The target was a short-chain dehydrogenase from Actinomycetes.

Target sequence: MSRLEDTSDDDWNFQMNVNAFGVFACLRALIPRVRPGGAFVVVDSVGGLSGAPFLSAYCASKFAVTGLIESVTPELAQRGIRINAVCPMYVRTPMESRELEWEAALTGQSPEDVFAGYVRGTPLGRVAEPEEIAASVWHLLSDESRYTTGSMLVVSGGAHLGPAL

Starting nanobody, numbered sequentially: EVQLVESGGGLVQAGGSLRLSCAASGFTFPIHAMTWYRQAPGKEREWVAAITKFGDTYYADSVKGRFTISRDNSKNTVYLQMNSLKPEDTAVYYCNVEERYDPIYSEDYWGQGTQVTVSS

The predicted pose of the binder on its target:
Amino acid sequence: MSRLEDTSDDDWNFQMNVNAFGVFACLRALIPRVRPGGAFVVVDSVGGLSGAPFLSAYCASKFAVTGLIESVTPELAQRGIRINAVCPMYVRTPMESRELEWEAALTGQSPEDVFAGYVRGTPLGRVAEPEEIAASVWHLLSDESRYTTGSMLVVSGGAHLGPAL
Amino acid sequence: EVQLVESGGGLVQAGGSLRLSCAASGFTFPIHAMTWYRQAPGKEREWVAAITKFGDTYYADSVKGRFTISRDNSKNTVYLQMNSLKPEDTAVYYCNVEERYDPIYSEDYWGQGTQVTVSS
């Protein structure tokens, strides 16, 4: 997390390689092996749908994932294969704990104050548990979503639209 | 016991037709999809046509317009009508049935195959 002019080539390449190339390479390897009627779910991000300050390389990489999904959706549909994404925002994970410390250092806040800000910024009043993201993945893999393809499902507790009232 | 019985293969002249059948029995859970695959000597097995439990049909480009997949749900049987056959269609044709337990977990069952030979 840094200003654009302070973002290193290594930071840029890491984000693009892990997030964009990683998804591309996985899809390229798996698509020939998926039977007709199958489904993919990609873990994208709210940052793949709109930019956020101090996250230029990350958001760029996630927008690339969004573009990949939109491009391949019609190709996969010819074989009855669906592809969708979940787009989470704040999720309680070990990785989120490290990101809290980085943001706290950048902004001169405690990690607890940064986390409290995430909660206040979320209309549902809490950050998601990983199981709640997994439930949306499960739905997009199931026949209940058989007419849903090419969709970016935001699973943010409303945080992408503004703070709790 | 799960059983898949393919039938209808044989020798046919180019331009001719065959109808393959695959009768499925012994499943505990709903059958999600029934798919025909084929394998020519020295080649990888490839999908040919599929039909879902909702009746949606899909075809490989090489057979589109010539082959028609259908199913009879009352008999758990899938059919493959193969018209305008070409020597390139020569292969062992396998029936595949996907039994789905939940959105993530399924099990595939395969028949023993039926030979289709198209002579010029």
């Amino acid at each position: 997390m840094s200003r654009l002019e302070d973002t290193s080539d290594d930071d840029w390449n890491f984000q693009m390689n892990v997030n964009a190339f990683g998804v591309f390479a996985c899809l390229r390897a798996l698509i020939p092996r998926v039977r007709p009627g199958g489904a993919f779910v990609v873990v994208d991000s709210v940052g793949g749908l709109s930019g956020a300050p101090f996250l230029s390389a990350y958001c760029a990489s996630k927008f690339a994932v969004t573009g990949l999904i939109e491009s391949v959706t019609p190709e996969l549909a010819q074989r009855g294969i669906r592809i969708n994404a979940v787009c989470p925002m704040y999720v309680r994970t070990p990785m989120e704990s490290r990101e809290l410390e980085w943001e706290a250092a950048l902004t001169g806040q405690s990690p607890e104050d940064v986390f409290a800000g995430y909660v206040r910024g979320t209309p549902l009043g809490r950050v998601a548990e990983p199981e709640e993201i997994a439930a949306s993945v499960w739905h997009l893999l199931s026949d209940e979503s058989r007419y849903t393809t090419g969709s970016m499902l935001v699973v943010s507790g409303g945080a992408h639209l503004g703070p709790a009232l | 016991e799960v059983q898949l019985v393919e039938s209808g293969g044989g020798l046919v002249q180019a331009g001719g037709s065959l109808r393959l059948s695959c009768a499925a029995s012994g499943f505990t859970f709903p059958i999600h999809a029934m798919t025909w695959y084929r394998q020519a000597p020295g080649k990888e097995r490839e999908w040919v046509a599929a039909i879902t439990k909702f009746g949606d049909t899909y075809y490989a480009d090489s057979v589109k317009g010539r082959f028609t997949i259908s199913r009879d749900n009352s008999k758990n049987t899938v059919y493959l009508q193969m018209n305008s056959l070409k020597p390139e269609d020569t292969a062992v044709y396998y029936c595949n049935v996907e039994e789905r337990y939940d959105p993530i977990y399924s099990e595939d069952y395969w028949g023993q195959g039926t030979q289709v030979t198209v002579s010029s």

All structures and outcomes here were computed, so "better" and "worse" describe predictions and not measured affinities.

## Variant 1

The nanobody first received F29->S + Y101->F + P103->Y. Only P103, in CDR3, had steady contacts, lying against target W138, L141 and S142. The variant ranked lower than the starting design, which was kept. It could not be placed reliably on the target, leaving the cause unclear.

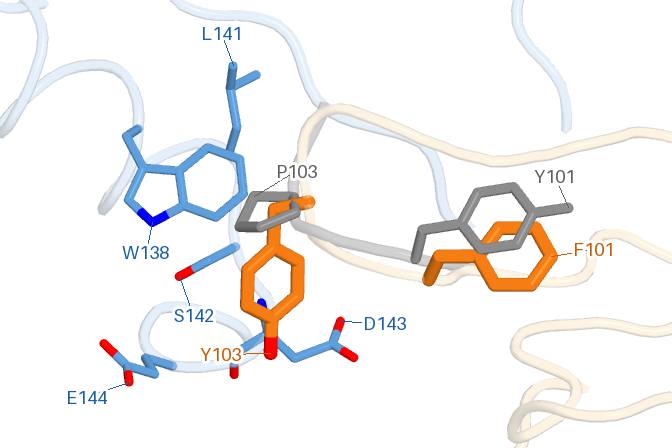
P103->Y and Y101->F near target W138, L141 and S142, with old side chains gray, new ones orange and target residues blue. In every panel, a dashed line is a polar contact in that particular model; only those that persist from model to model count as bonds in the text.

## Variant 2

Next came H32->R + A33->V + P103->D. In CDR1, H32 had hydrogen-bonded to target D143, while A33 made no lasting contact.

The modelled interface improved greatly, and all three edits were carried forward. R32 formed a salt bridge with target D143 and a hydrogen bond to the target G37 backbone. V33 grazed target P36, D103 lay against target W138, and binder Y105 joined it there. Binder K53 and E98 lost their salt bridges. Arginine's reach and charge may have outweighed those losses, although its contribution was not isolated.

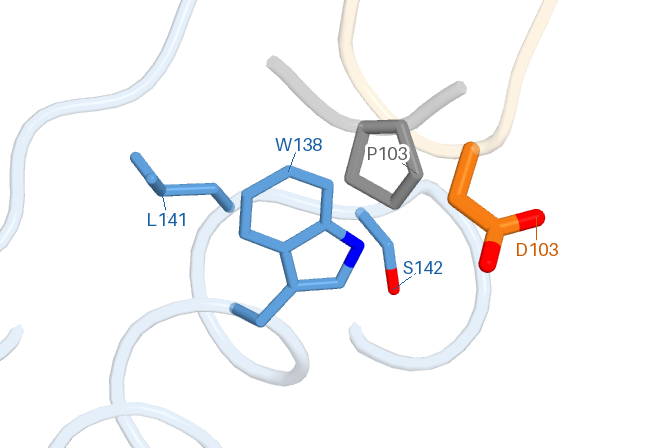
P103->D beside target W138, L141 and S142.

## Variant 3

Y58->W + R100->W changed a CDR2 tyrosine resting on target R79 and G80 and a CDR3 arginine paired with target D143. Binding was predicted to be much weaker. W58 kept the tyrosine's partners, but W100 found none, and binder T35, W47 and I104 lost some packing. Removing a positive charge beside the target's aspartate probably contributed.

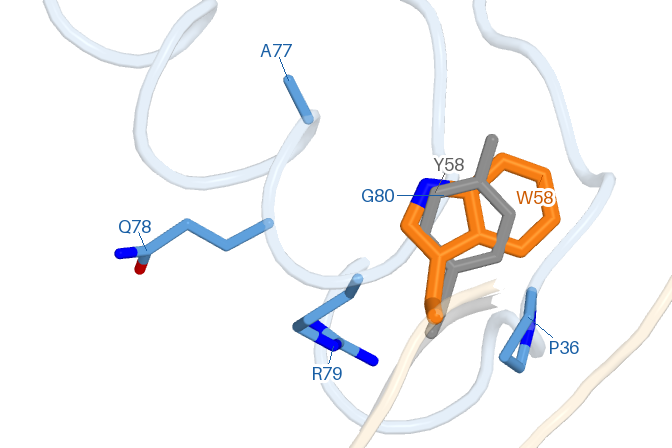
Y58->W with target Q78, R79 and G80.

## Variant 4

Y58->W + R100->K + I104->V revisited both sites and shortened I104, which had touched target W138, L141 and S142. This combination was computed to be unfavorable. W58 again held its contacts, but neither K100 nor V104 engaged the target steadily. Charge alone may be insufficient at position 100, since lysine lacks arginine's length and broad hydrogen-bonding group.

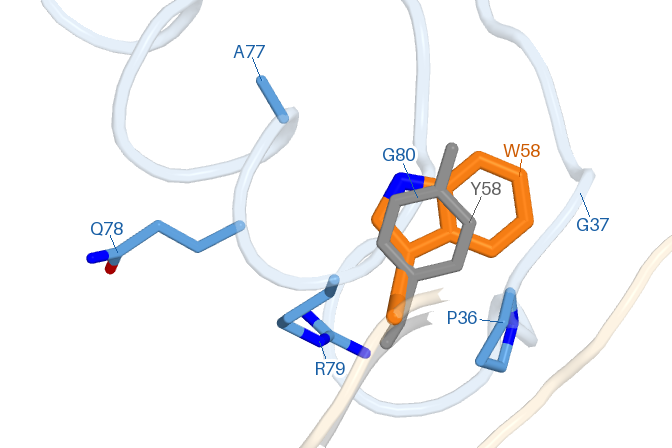
Y58->W near target P36, R79 and G80.

## Variant 5

A50->I + D103->L replaced residues touching target P36 and W138, respectively. The variant ranked far lower and had no dependable binding pose. Isoleucine may have crowded a space suited to alanine, or the CDR3 loop may have needed its aspartate.

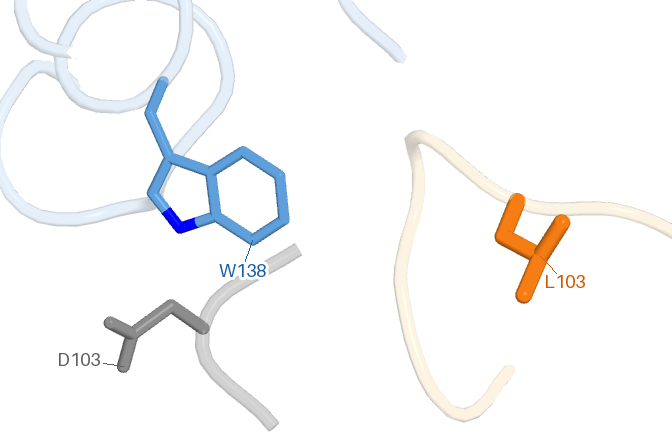
D103->L beside target W138, overlaid on the earlier design's pose.

## Variant 6

In F54->D + N96->H + D103->Y, the original phenylalanine had covered target D143 and R146, N96 had brushed target R35, and D103 had met target W138. The edits were predicted to impair binding severely, and no convincing complex emerged. An aspartate at 54 would remove a packing surface and might repel target D143.

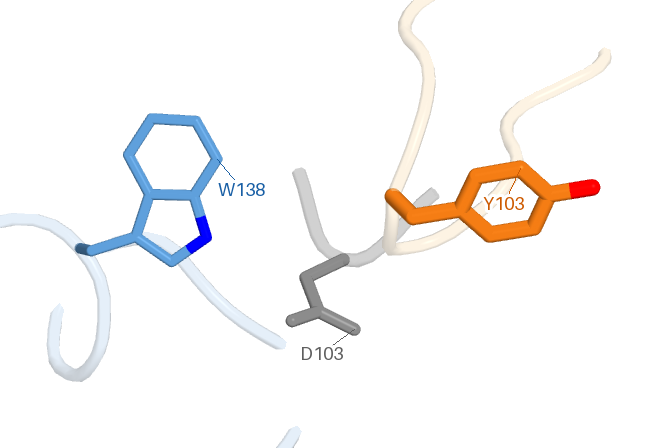
D103->Y near target W138, superimposed on the earlier design's pose.

## Variant 7

F54->W + Y105->F exchanged aromatic residues that lay against target D143 and R146, and target W138, respectively. Predicted to bind more tightly, this variant became the best design so far. Both new rings kept those partners, and binder D103 gained a hydrogen bond to target W138. The larger ring at 54 may have covered the target's arginine better, and the hydroxyl at 105 appeared dispensable.

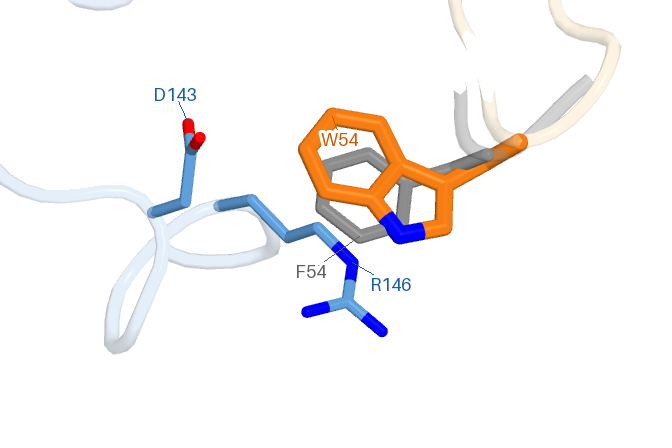
F54->W against target D143 and R146.

## Variant 8

R32->S + Y59->L + E98->Y replaced the arginine bonded to target G37 and D143, along with residues that only skimmed target Q78 and P36. The modelled interface deteriorated sharply, leaving the nanobody's placement uncertain. Serine's lack of reach and charge was the likeliest cause.

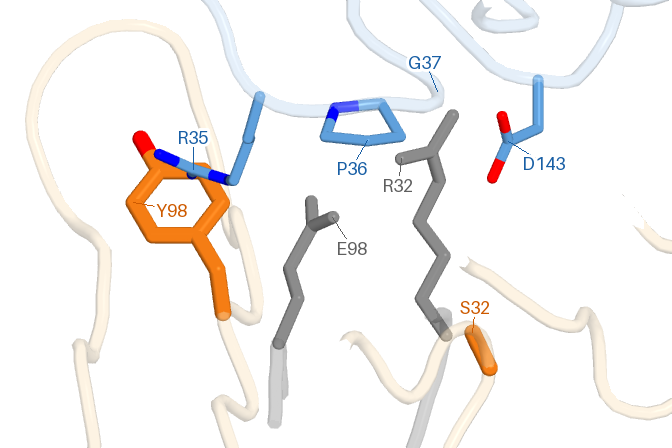
R32->S and E98->Y near target R35, P36, G37 and D143, overlaid on the earlier design's pose.

## Variant 9

I104->Y + D108->V altered the isoleucine on target W138, L141 and S142 and an aspartate salt-bridged to target R35. The pair ranked lower. Y104 reached only W138, which lost contact with binder D103 and F105. V108 still touched target R35 but could not pair with its charge. The bulky tyrosine may also have displaced the loop.

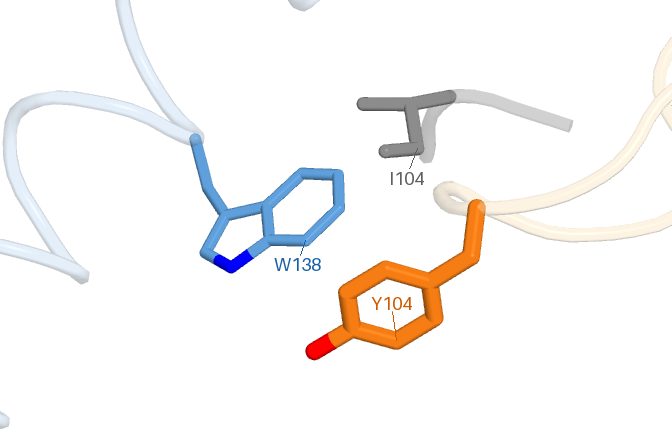
I104->Y beside target W138, with the old binder laid onto the new pose.

## Variant 10

R32->H + V33->T + W54->F restored two starting residues and changed the valine bordering target P36. R32 had bonded to target G37 and D143, and W54 had covered target D143 and R146.

The result was computed to be strongly unfavorable. T33 and F54 kept their predecessors' contacts, while binder D103 lost its hydrogen bond. H32 hydrogen-bonded to target D143 but lacked the salt bridge and the backbone bond, again suggesting that arginine mattered.

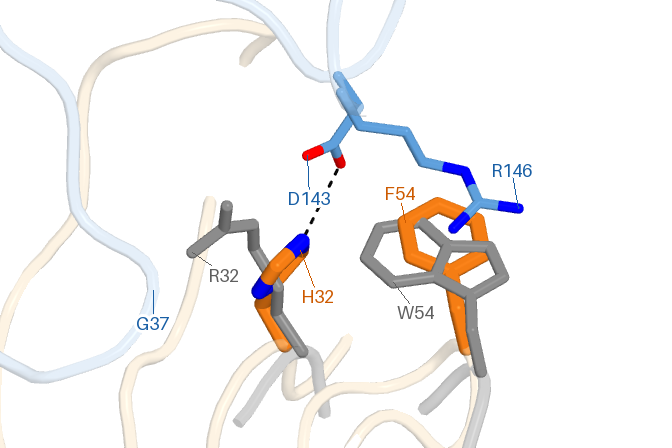
W54->F and R32->H with target G37, D143 and R146.

## Variant 11

V33->S + I104->E + D108->S changed residues facing target P36, the target W138 patch and target R35, respectively. Predicted binding was far weaker, with no trustworthy pose. Placing a charge on a largely hydrophobic patch while removing a salt bridge could explain this.

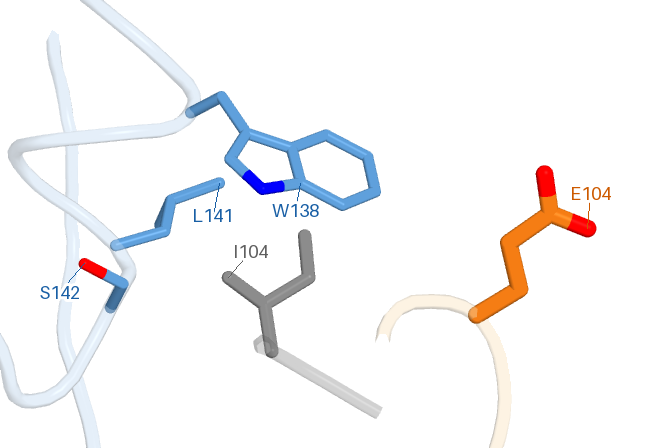
I104->E by target W138, L141 and S142, superimposed on the earlier design's pose.

## Variant 12

R32->Y + E98->D + I104->L again replaced the partner of target G37 and D143, with conservative changes at the margin of target P36 and on the target W138 patch. The variant ranked much lower, and its orientation remained unresolved. Tyrosine could not supply arginine's charge, which may have masked any effect of the milder edits.

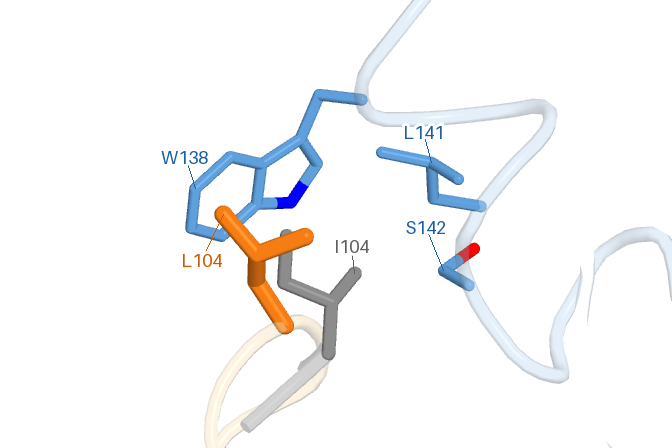
I104->L beside target W138, L141 and S142.

## Variant 13

F29->G + I104->V + D108->E combined a change away from the target with substitutions on the target W138 patch and at the salt bridge to target R35.

The edits were predicted to improve binding, and this became the best design so far. G29 stayed out of contact, V104 retained all of isoleucine's partners, and E108 kept the salt bridge. Binder D102 gained packing on target W138, although D103 lost its hydrogen bond. Glutamate's extra reach may have helped, but the contacts did not clearly explain the gain. Valine's loss of contact in variant 4 probably depended on the accompanying edits.

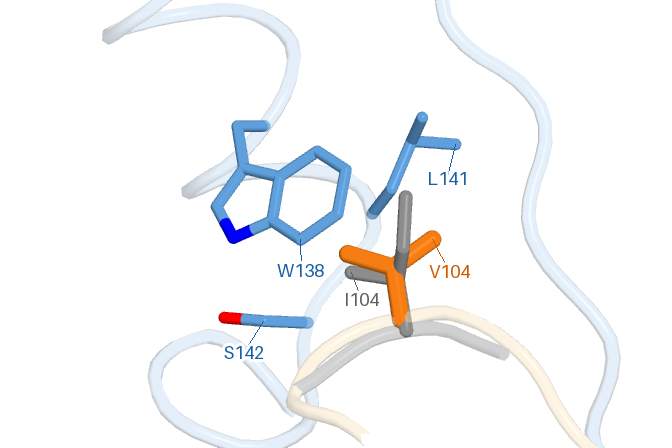
I104->V against target W138, L141 and S142.

## Variant 14

A50->L + Y58->L + N96->D replaced residues packed against target P36 and target R79 and G80, plus an asparagine now hydrogen-bonded to target R35. The modelled interface deteriorated badly, and no reliable arrangement was found. Crowding at 50, as suspected with isoleucine, or loss of the ring at 58 could have been responsible.

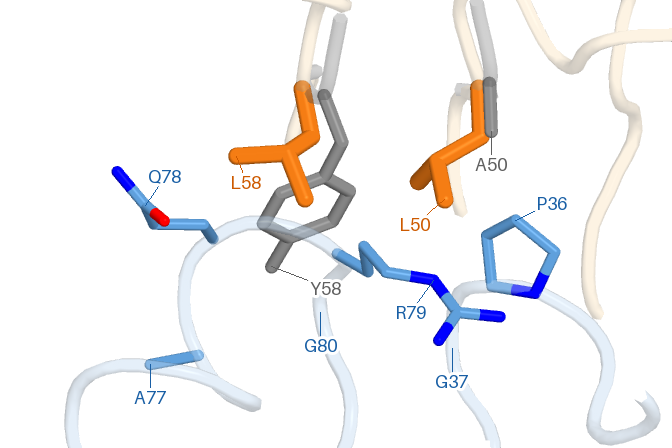
Y58->L and A50->L near target P36, R79 and G80.

## Variant 15

R32->D + Y58->D + R100->T removed both arginines paired with target D143 and the ring on target R79 and G80. This was computed to be highly unfavorable, and the model settled on no credible pose. D32 probably turned attraction to the target's aspartate into repulsion.

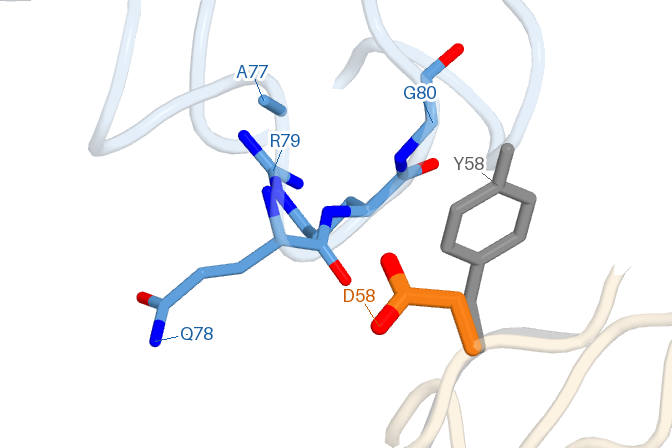
Y58->D near target R79 and G80, overlaid on the earlier design's pose.

## What the predictions favored

Variant 13 was the best overall, ranking far above the start with a confidently modelled interface. It carried F29->G + H32->R + A33->V + F54->W + P103->D + I104->V + Y105->F + D108->E.

Final sequence: EVQLVESGGGLVQAGGSLRLSCAASGFTGPIRVMTWYRQAPGKEREWVAAITKWGDTYYADSVKGRFTISRDNSKNTVYLQMNSLKPEDTAVYYCNVEERYDDVFSEEYWGQGTQVTVSS

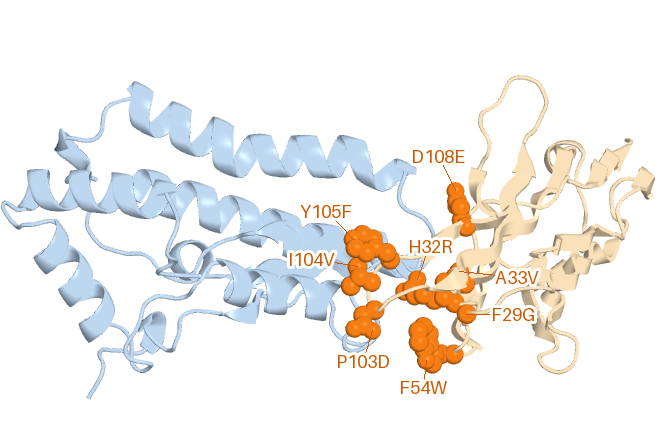
The final complex, with the target pale blue, the binder pale orange and side chains that differ from the start as orange spheres.

Because edits always came in groups, individual preferences remained inferences. The predictions favored arginines at binder positions 32 and 100 around target D143, and an acidic residue at 108, supported by N96, opposite target R35.

For packing, they favored tryptophan at 54 over target D143 and R146, tyrosine at 58 on target R79 and G80, and a small alanine at 50, joining binder T35 and W47 against target P36. Target W138 was best served by binder D102, D103 and F105, with valine or isoleucine at 104 also reaching target L141 and S142.

Designs ranked lower when they lost either arginine or the acid at 108, enlarged position 50, put leucine or tyrosine at 103, or placed a bulky ring or a charge at 104.